Target, cytochrome c oxidase subunit 6, mitochondrial, from Fungi (possibly one domain of it): MRNYSSHDDETFEEFTVRFEKEFDEAQDLFDVQRVLNNCFSYDLVPAPSVLAKALEACRRVNDFPTAVRVFEGVRFKVENEQQYRDYLTELEPIRKDLGVDLSEDLFPSK
Binder, a 78-residue minibinder, as it stands at the start: SNFYEALKGKSLEELRKEEEKAYKELKEKSKGNPKAQEQLENAQKSFKKAVEKYGEEEALIIMANFYYTMIEIWNRLQ

Folding the sequences together gives this model.
Amino acid sequence: MRNYSSHDDETFEEFTVRFEKEFDEAQDLFDVQRVLNNCFSYDLVPAPSVLAKALEACRRVNDFPTAVRVFEGVRFKVENEQQYRDYLTELEPIRKDLGVDLSEDLFPSK
Amino acid sequence: SNFYEALKGKSLEELRKEEEKAYKELKEKSKGNPKAQEQLENAQKSFKKAVEKYGEEEALIIMANFYYTMIEIWNRLQ
């Protein structure tokens, strides 16, 4: 039983470890979506390591739209464009290794 | 996107209607796109188990959110 408002004693590091584990344990796309929704419900920007685990989980369960949501969620949470680009740079190797595409590759434009 | 939060307040009947509407639109949009069709099929295969694990209300919220996310991605790329 955990959330940010009832977890005042949870550090950012403890948050990070908790969600890394939850994404690792997700077994299908419904699990992954529930973990991601909960993760993004906190008023903080998850560490790149958590987001990497989220992307790995999306690939493992073949949930491509949710992988797109990971990047969209980061875009909404960061304070500026430079922070967003820094996150994309850190996630680039994992994204390429796992074959996860940005949204324009999912549905080619006409 | 905030589809998940918008769906949480709806009744079960409203959620069924939302899921059916989104599915129909997405099925039409996915014609000729095997990658999109695979995503649609994957979600549908998981739905029965998700109802057992989380209840129909939560499963429908997640399913509708999934479909609306795909539709939004499609619309952005037009």
């Amino acid at each position: 039983m955990r959330n940010y408002s009832s977890h005042d004693d949870e550090t950012f590091e403890e948050f990070t470890v908790r969600f890394e584990k939850e994404f690792d344990e997700a077994q299908d796309l419904f699990d992954v979506q529930r973990v991601l929704n909960n993760c993004f419900s906190y008023d903080l920007v998850p560490a790149p390591s958590v987001l990497a685990k989220a992307l790995e989980a999306c690939r493992r369960v073949n949930d491509f739209p949710t992988a797109v949501r990971v990047f969209e969620g980061v875009r909404f949470k960061v304070e500026n464009e430079q922070q967003y680009r820094d996150y994309l740079t850190e996630l680039e190797p994992i994204r390429k290794d796992l074959g996860v595409d940005l949204s324009e590759d999912l549905f080619p434009s006409k | 996107s905030n589809f998940y939060e918008a769906l949480k307040g709806k009744s079960l009947e409203e959620l069924r209607k939302e899921e059916e509407k989104a599915y129909k639109e997405l099925k039409e949009k996915s014609k000729g796109n095997p990658k999109a069709q695979e995503q649609l099929e994957n979600a549908q295969k998981s739905f029965k188990k998700a109802v057992e694990k989380y209840g129909e209300e939560e499963a429908l919220i997640i399913m509708a959110n999934f479909y609306y996310t795909m539709i939004e991605i499609w619309n952005r790329l037009q």

The target belongs to the respiratory enzyme that passes electrons to oxygen. The binder meets it with its third and fourth helices. The target's side of the site is mostly helical and mixes two characters. Leu29, Phe30, Val61, Phe64, Pro65, Val68, Leu106 and Phe107 give it a greasy surface, while Asp28, Asp31, Gln33, Arg34, Asn62 and Arg69 offer charge and hydrogen bonds.

At the start, the binder's Phe47, Ala50, Ile62 and Met63 lie against target Phe30. Its Gln39 and Asn42 hydrogen-bond around target Val61, Asn62 and Phe64. Its Lys53 pairs with target Asp28 and Asp31, and its Glu58 with target Arg34.

Everything here is computed, not measured: a structure prediction model proposes each complex, and changes in binding reflect how well it rates the interface. Each trial is compared with the best design so far.

## Trial 1: leucine 77 to isoleucine

Leucine 77 to isoleucine, and predicted binding to the target: no clear change in either direction. The mutation is not carried forward. Residue 77 sits near the end of helix 4, where the leucine rests on target Ser103 and Phe107. The isoleucine only grazes target Leu106, while the binder's Tyr54 picks up contact with target Phe30. The two side chains are equally greasy and the same size, which may be why so little changes.

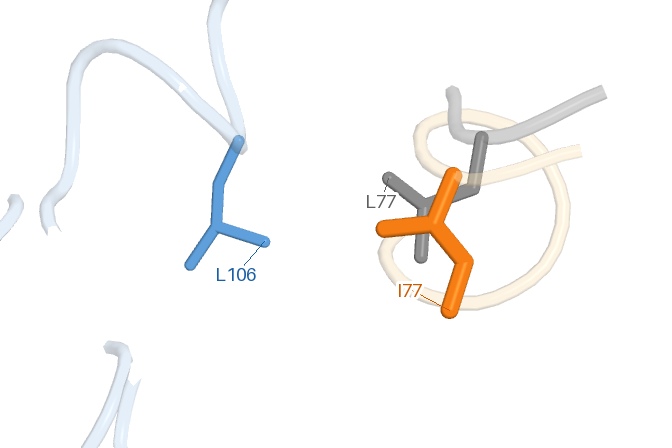
Leucine 77 to isoleucine, with the old side chain in gray, the new one in orange and target Leu106 in blue. In every panel, a dashed line is a polar contact in that particular model; the discussion ignores those that don't recur across predictions.

## Trial 2: tyrosine 54 to histidine

The binder is altered by tyrosine 54 to histidine, and its predicted grip on the target is greatly loosened. The best design so far keeps its tyrosine. From helix 3, Tyr54 hydrogen-bonds to target Asp31 and lies against target Arg34. With histidine, the model no longer places the binder reliably, so there are no new contacts to read. Histidine is smaller and more polar, and probably covers this spot less well.

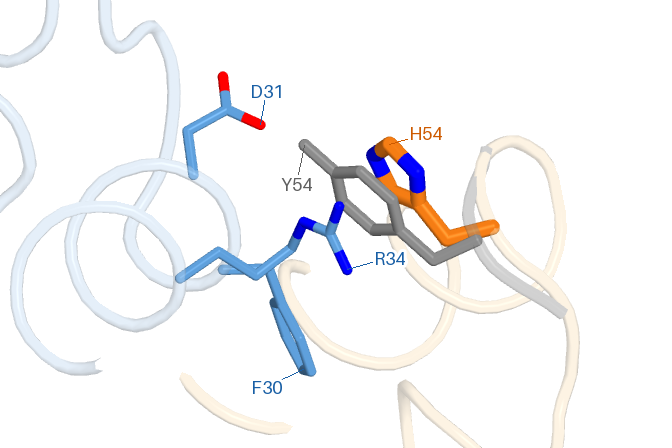
Tyrosine 54 to histidine, laid onto the earlier design's pose, near target Phe30, Asp31 and Arg34.

## Trial 3: methionine 70 to valine

Methionine 70 to valine in the binder: predicted to weaken binding to the target, by a wide margin. The mutation is dropped. Met70, in helix 4, reaches target Pro65 and Phe107, both greasy. The valine variant has no dependable predicted pose. Valine is greasy too, but shorter, so a likely reason is that it fills less of the space between the two proteins.

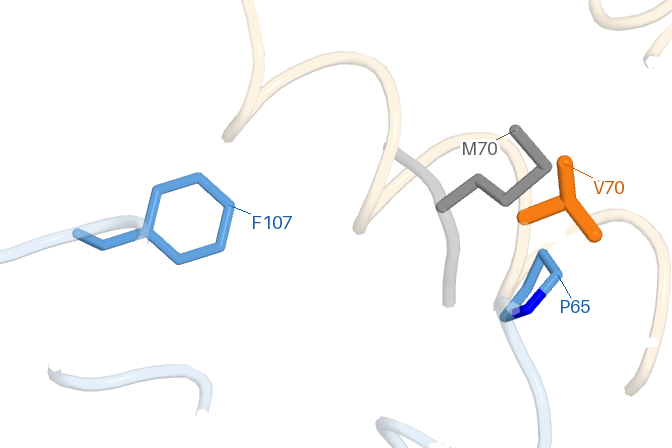
Methionine 70 to valine, with target Pro65 and Phe107.

## Trial 4: alanine 59 to glutamine

When introduced into this binder, alanine 59 to glutamine severely impairs predicted binding to the target. The alanine stays. Ala59 lies in helix 4 and makes only marginal contact with target Phe30, so little is lost by removing it. The trouble more likely comes from what is added: glutamine is much larger and polar, and may not be easily accommodated beside a greasy ring. The model gives no trustworthy arrangement that would confirm this.

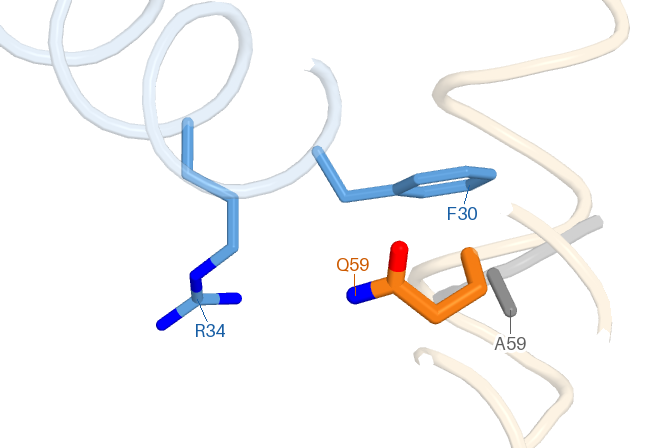
Alanine 59 to glutamine, laid onto the earlier design's pose, near target Phe30 and Arg34.

## Trial 5: glutamate 58 to valine

The glutamate 58 to valine change seems to hurt: predicted binding is plainly weaker, and the best design so far is unchanged. Glu58, in helix 4, forms a salt bridge with target Arg34. Valine carries no charge and cannot replace that pairing, which is probably the main cost. The variant's pose is too uncertain to show what valine does instead.

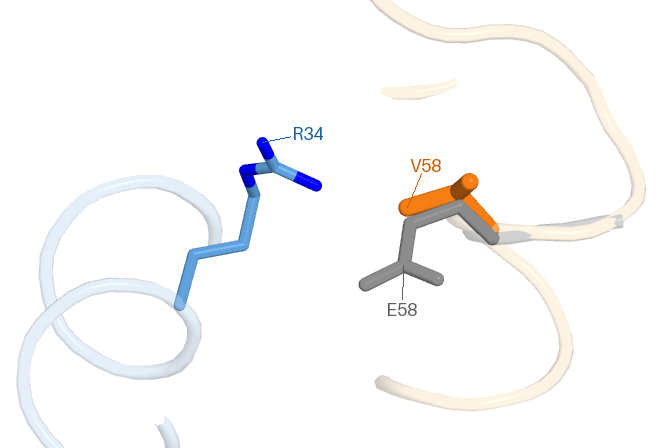
Glutamate 58 to valine, laid onto the earlier design's pose, with target Arg34.

## Trial 6: lysine 35 to glutamate and serine 46 to isoleucine

Here is the call for lysine 35 to glutamate together with serine 46 to isoleucine: predicted binding is down, and steeply. Neither mutation is kept. Both residues are in helix 3, where Lys35 lies along target Phe64 and Ser46 against target Phe30. One mutation reverses a charge and the other puts a bulky greasy group in place of a small polar one. Either could be harmful, but they arrive together and the model finds no reliable pose, so the blame cannot be divided.

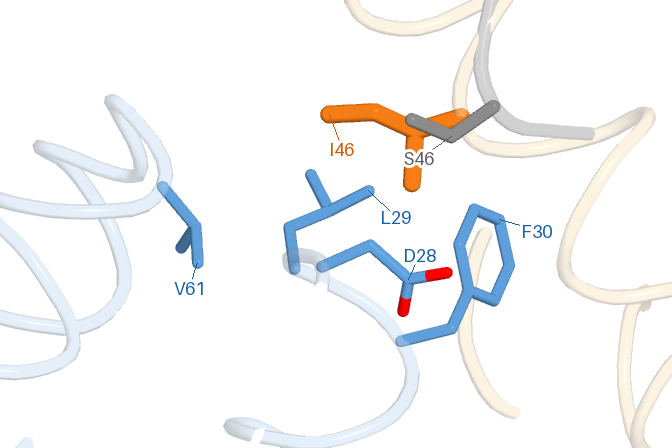
Serine 46 to isoleucine, laid onto the earlier design's pose, near target Asp28, Leu29, Phe30 and Val61.

## Trial 7: isoleucine 62 to leucine

Isoleucine 62 to leucine, and predicted binding to the target: strongly upward. This mutation is carried forward, so the best design so far now has Leu62. The residue sits in helix 4 against target Phe30, Gln33 and Arg34, and leucine touches the same three. The binder's backbone at this position also gains a hydrogen bond to target Gln33. Elsewhere the changes are mixed: Ser46 reaches target Asp28, while Tyr4 leaves target Asn37 and Gln39 shifts from target Phe64 and Pro65 towards Asn62. Leucine is as greasy as isoleucine but shaped differently, and that shape may suit the site better.

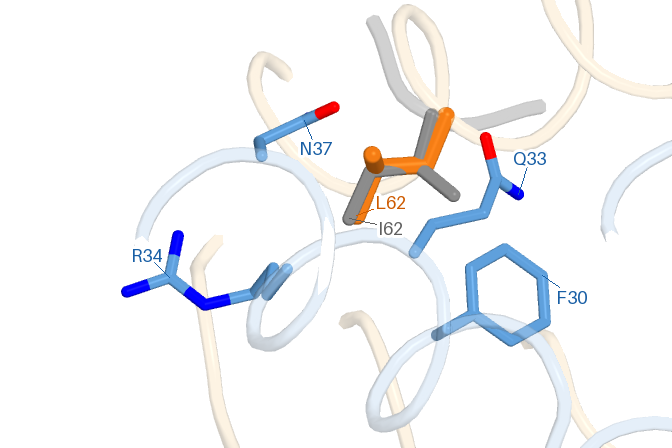
Isoleucine 62 to leucine, with target Phe30, Gln33, Arg34 and Asn37.

## Trial 8: phenylalanine 66 to tyrosine

The binder is altered by phenylalanine 66 to tyrosine, and its grip is predicted to be much looser. Phenylalanine stays. In helix 4, Phe66 lies against target Leu29, Asp63 and Pro65. Tyrosine adds a hydrogen bond to target Asp63 and touches Phe30, but loses Pro65. The binder's Gln39 also loses its contacts with the side chain of target Asn62. The extra hydroxyl group seems to cost more than its new bond returns, perhaps because it brings polarity to a largely greasy contact.

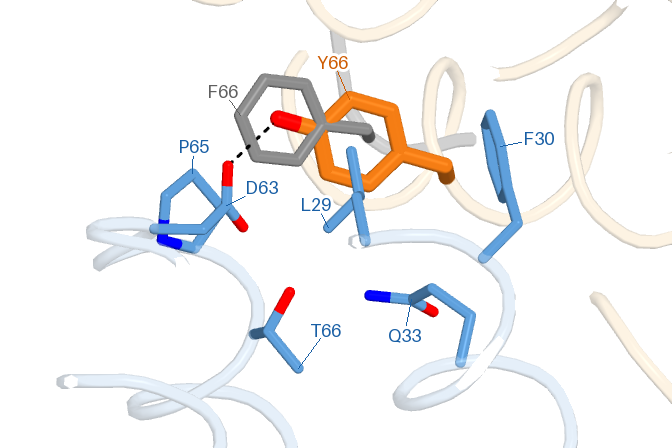
Phenylalanine 66 to tyrosine, near target Leu29, Phe30, Gln33, Asp63, Pro65 and Thr66.

## Trial 9: alanine 50 to valine

Alanine 50 to valine in the binder: predicted to weaken binding to the target, and severely. The mutation goes no further. Ala50, in helix 3, sits directly against target Phe30. Valine is only modestly larger and just as greasy, yet the model loses confidence in the whole placement. Tight space beside the ring is the likeliest explanation.

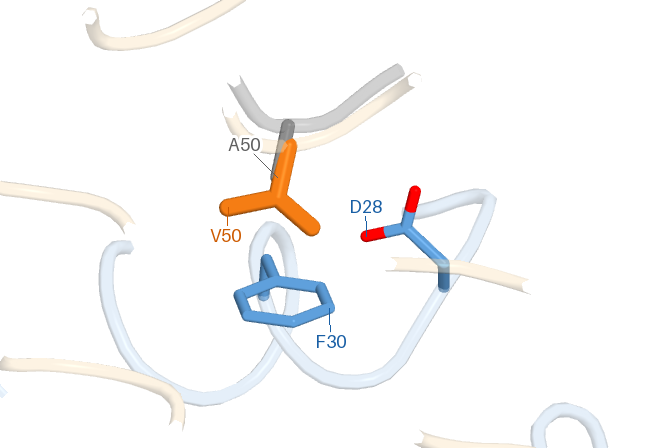
Alanine 50 to valine, laid onto the earlier design's pose, with target Asp28 and Phe30.

## Trial 10: leucine 62 to methionine

When introduced into this binder, leucine 62 to methionine greatly impairs predicted binding to the target. Leu62 remains. Methionine still touches target Phe30 and Gln33, and the backbone hydrogen bond to Gln33 survives, but contact with target Arg34 is gone. Further away, Lys53 loses its salt bridge with target Asp28, and Ile73 its contact with Pro65. Methionine is greasy but more flexible than leucine, which may make it a looser fit. The surviving backbone bond is evidently not enough by itself.

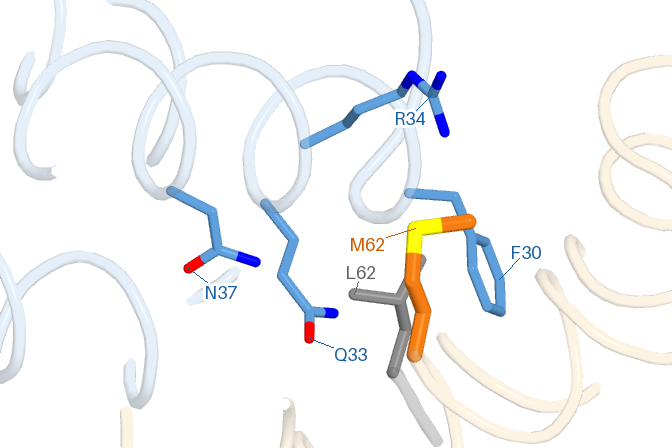
Leucine 62 to methionine, with target Phe30, Gln33, Arg34 and Asn37.

## Trial 11: methionine 70 to leucine

The methionine 70 to leucine change seems to help: predicted binding is plainly stronger. It is carried forward, so the best design so far now has both Leu62 and Leu70. Leucine keeps the contact with target Pro65 and trades Phe107 for Phe64. Some neighbouring contacts disappear, including that of Asn33 with target Leu106. Leucine is greasy and longer than the valine of Trial 3, so it may fill the space better, but the contacts do not show clearly why it should surpass methionine.

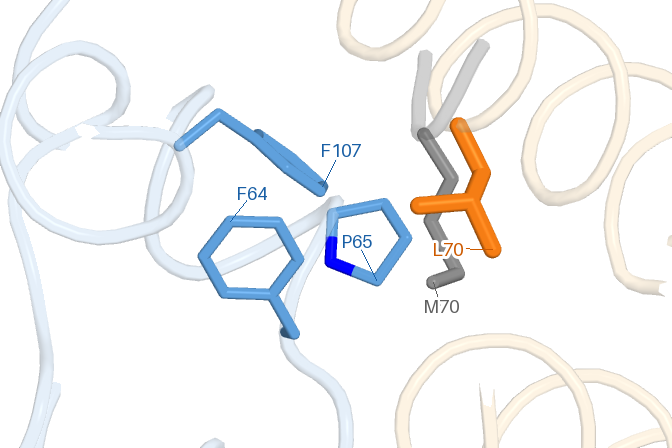
Methionine 70 to leucine, with target Phe64, Pro65 and Phe107.

## Trial 12: leucine 62 to asparagine

Here is the call for leucine 62 to asparagine: predicted binding is far down. Leucine is retained. This position faces target Phe30, Gln33 and Arg34, and the model cannot place the asparagine variant with any assurance. Asparagine is close to leucine in size but polar, so the loss of greasy contact with Phe30 is the probable cause.

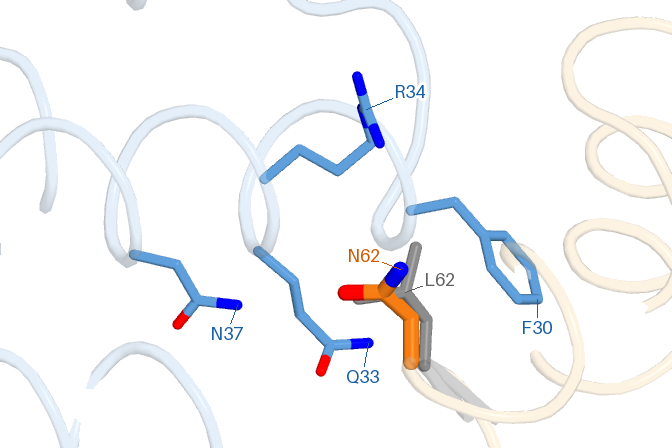
Leucine 62 to asparagine, laid onto the earlier design's pose, near target Phe30, Gln33, Arg34 and Asn37.

## Trial 13: alanine 50 to valine and asparagine 65 to serine

Alanine 50 to valine with asparagine 65 to serine, and predicted binding to the target: sharply downward. Both mutations are set aside. Ala50 still lies against target Phe30, while Asn65, in helix 4, hydrogen-bonds to target Gln33. Valine 50 did similar damage alone in Trial 9, and crowding may again be the reason. What serine contributes cannot be told, since no dependable pose emerges.

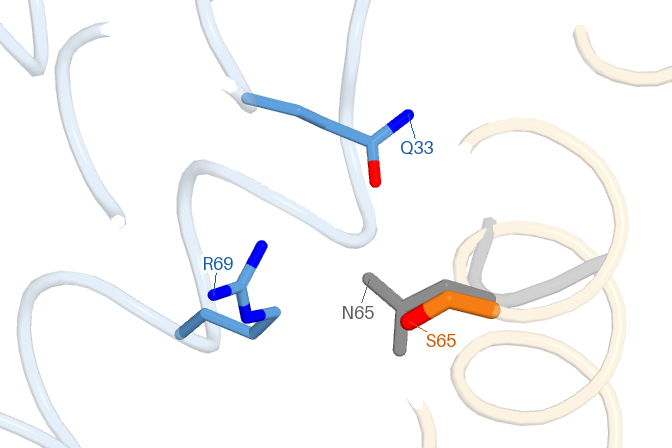
Asparagine 65 to serine, laid onto the earlier design's pose, with target Gln33 and Arg69.

## Trial 14: glutamine 39 to asparagine

The binder is altered by glutamine 39 to asparagine, and its predicted hold on the target is loosened badly. Glutamine is kept. From helix 3, Gln39 hydrogen-bonds to the side chain of target Asn62 and to the backbone of Asn62 and Phe64. Asparagine has the same amide group on a shorter chain, and retains only a faint touch on Asn62. It probably falls short. The neighbouring Asn42 also loses its bond to the backbone of Asn62.

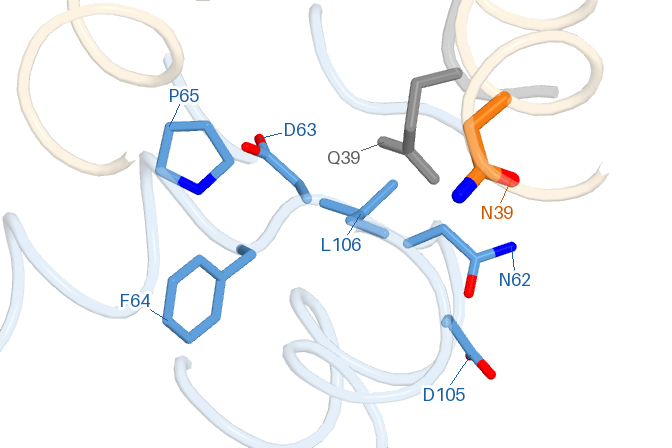
Glutamine 39 to asparagine, near target Asn62, Asp63, Phe64, Pro65, Asp105 and Leu106.

## Trial 15: lysine 35 to tyrosine and threonine 69 to isoleucine

Lysine 35 to tyrosine with threonine 69 to isoleucine in the binder: predicted to weaken binding to the target by a large amount. Neither is adopted. Lys35 now lies along target Leu106, and tyrosine gives that up for a slight brush with Phe64. In helix 4, isoleucine 69 touches target Pro65 and Arg69, just as threonine does. The visible loss is at position 35, but the pair was never separated, and the contacts do not account for so large a drop.

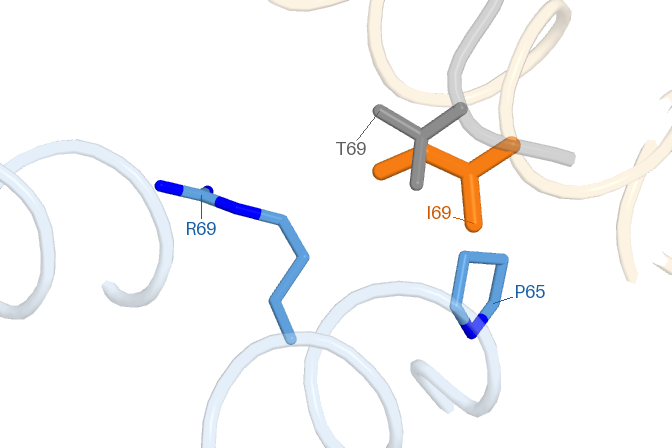
Threonine 69 to isoleucine, with target Pro65 and Arg69.

## Trial 16: methionine 63 to leucine and asparagine 65 to threonine

When introduced into this binder, methionine 63 to leucine together with asparagine 65 to threonine improves predicted binding to the target, by a plain margin. Both are carried forward. In helix 4, leucine 63 stays against target Phe30 as methionine did. Threonine 65 gives up the hydrogen bond to target Gln33 and merely skims Gln33 and Arg69. Glu38 gains a hydrogen bond to target Asn62, while Lys35 and Leu77 each lose a contact. The contacts do not explain the gain, nor show which mutation brings it.

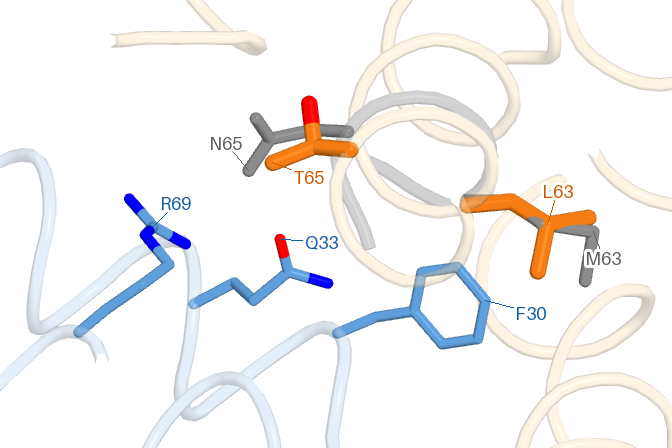
Methionine 63 to leucine and asparagine 65 to threonine, with target Phe30, Gln33 and Arg69.

## Trial 17: phenylalanine 66 to tryptophan and leucine 70 to glutamate

The change of phenylalanine 66 to tryptophan and leucine 70 to glutamate seems to hurt: predicted binding is plainly weaker, and neither mutation is kept. Tryptophan still touches target Leu29 and Pro65 and adds a hydrogen bond to Asp63. Glutamate 70 remains against Pro65. Meanwhile Glu38 and Gln39 lose hydrogen bonds around target Asn62 and Phe64. A charge suits a greasy patch poorly, so glutamate is a plausible culprit, but the larger ring may share the blame.

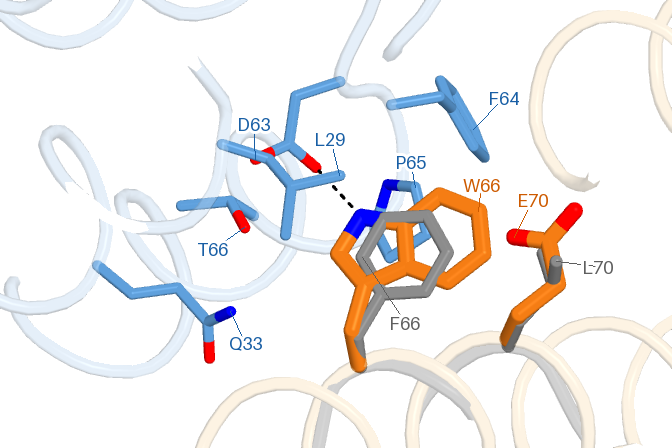
Phenylalanine 66 to tryptophan and leucine 70 to glutamate, near target Leu29, Gln33, Asp63, Phe64, Pro65 and Thr66.

## The final design

The best design overall is the one from Trial 16. It differs from the start by leucine at 62, 63 and 70 and threonine at 65, and its predicted binding is far stronger than the starting design's: SNFYEALKGKSLEELRKEEEKAYKELKEKSKGNPKAQEQLENAQKSFKKAVEKYGEEEALILLATFYYTLIEIWNRLQ

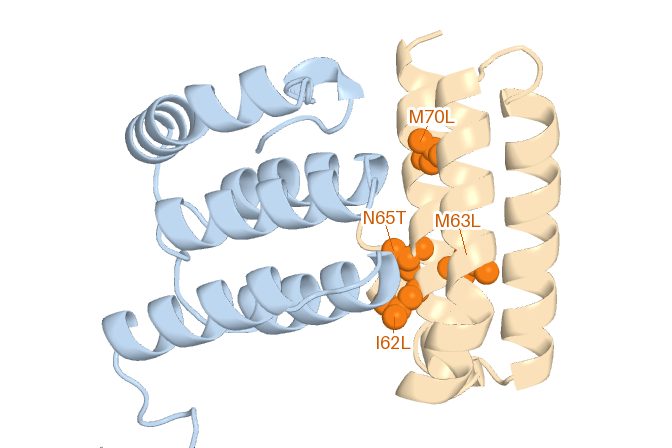
The whole final complex, with the target in pale blue, the binder in pale orange and the side chains that differ from the start as orange spheres.

## What this target wants from a binder

The predictions favor a greasy, closely fitted core with polar contacts around it. At position 62, facing target Phe30, Gln33 and Arg34, leucine is preferred to isoleucine, and methionine and asparagine are both poor. At 70, against Pro65, leucine does best and valine poorly; glutamate was tried only alongside another mutation. Position 66 favors plain phenylalanine, since tyrosine's added hydrogen bond does not pay; tryptophan's own effect is unresolved.

Beside target Phe30, small side chains matter. Alanine is favored at 50 over valine, and at 59 over glutamine. Leucine 63 and threonine 65 are favored as a pair, with their separate contributions unknown.

Around the core, the predictions favor glutamine at 39, long enough to bond with target Asn62 and Phe64, glutamate at 58 to pair with Arg34, and tyrosine at 54 to meet Asp31 and Arg34. Asn42 and Lys53 also make polar contacts in the final design, but were never varied. Lysine 35, serine 46 and threonine 69 changed only in combinations that did worse, so keeping them is the cautious choice, not a proven need.

What to avoid, then, is added bulk beside Phe30, polar groups in the greasy core, and shortened or uncharged side chains where a hydrogen bond or salt bridge is already made.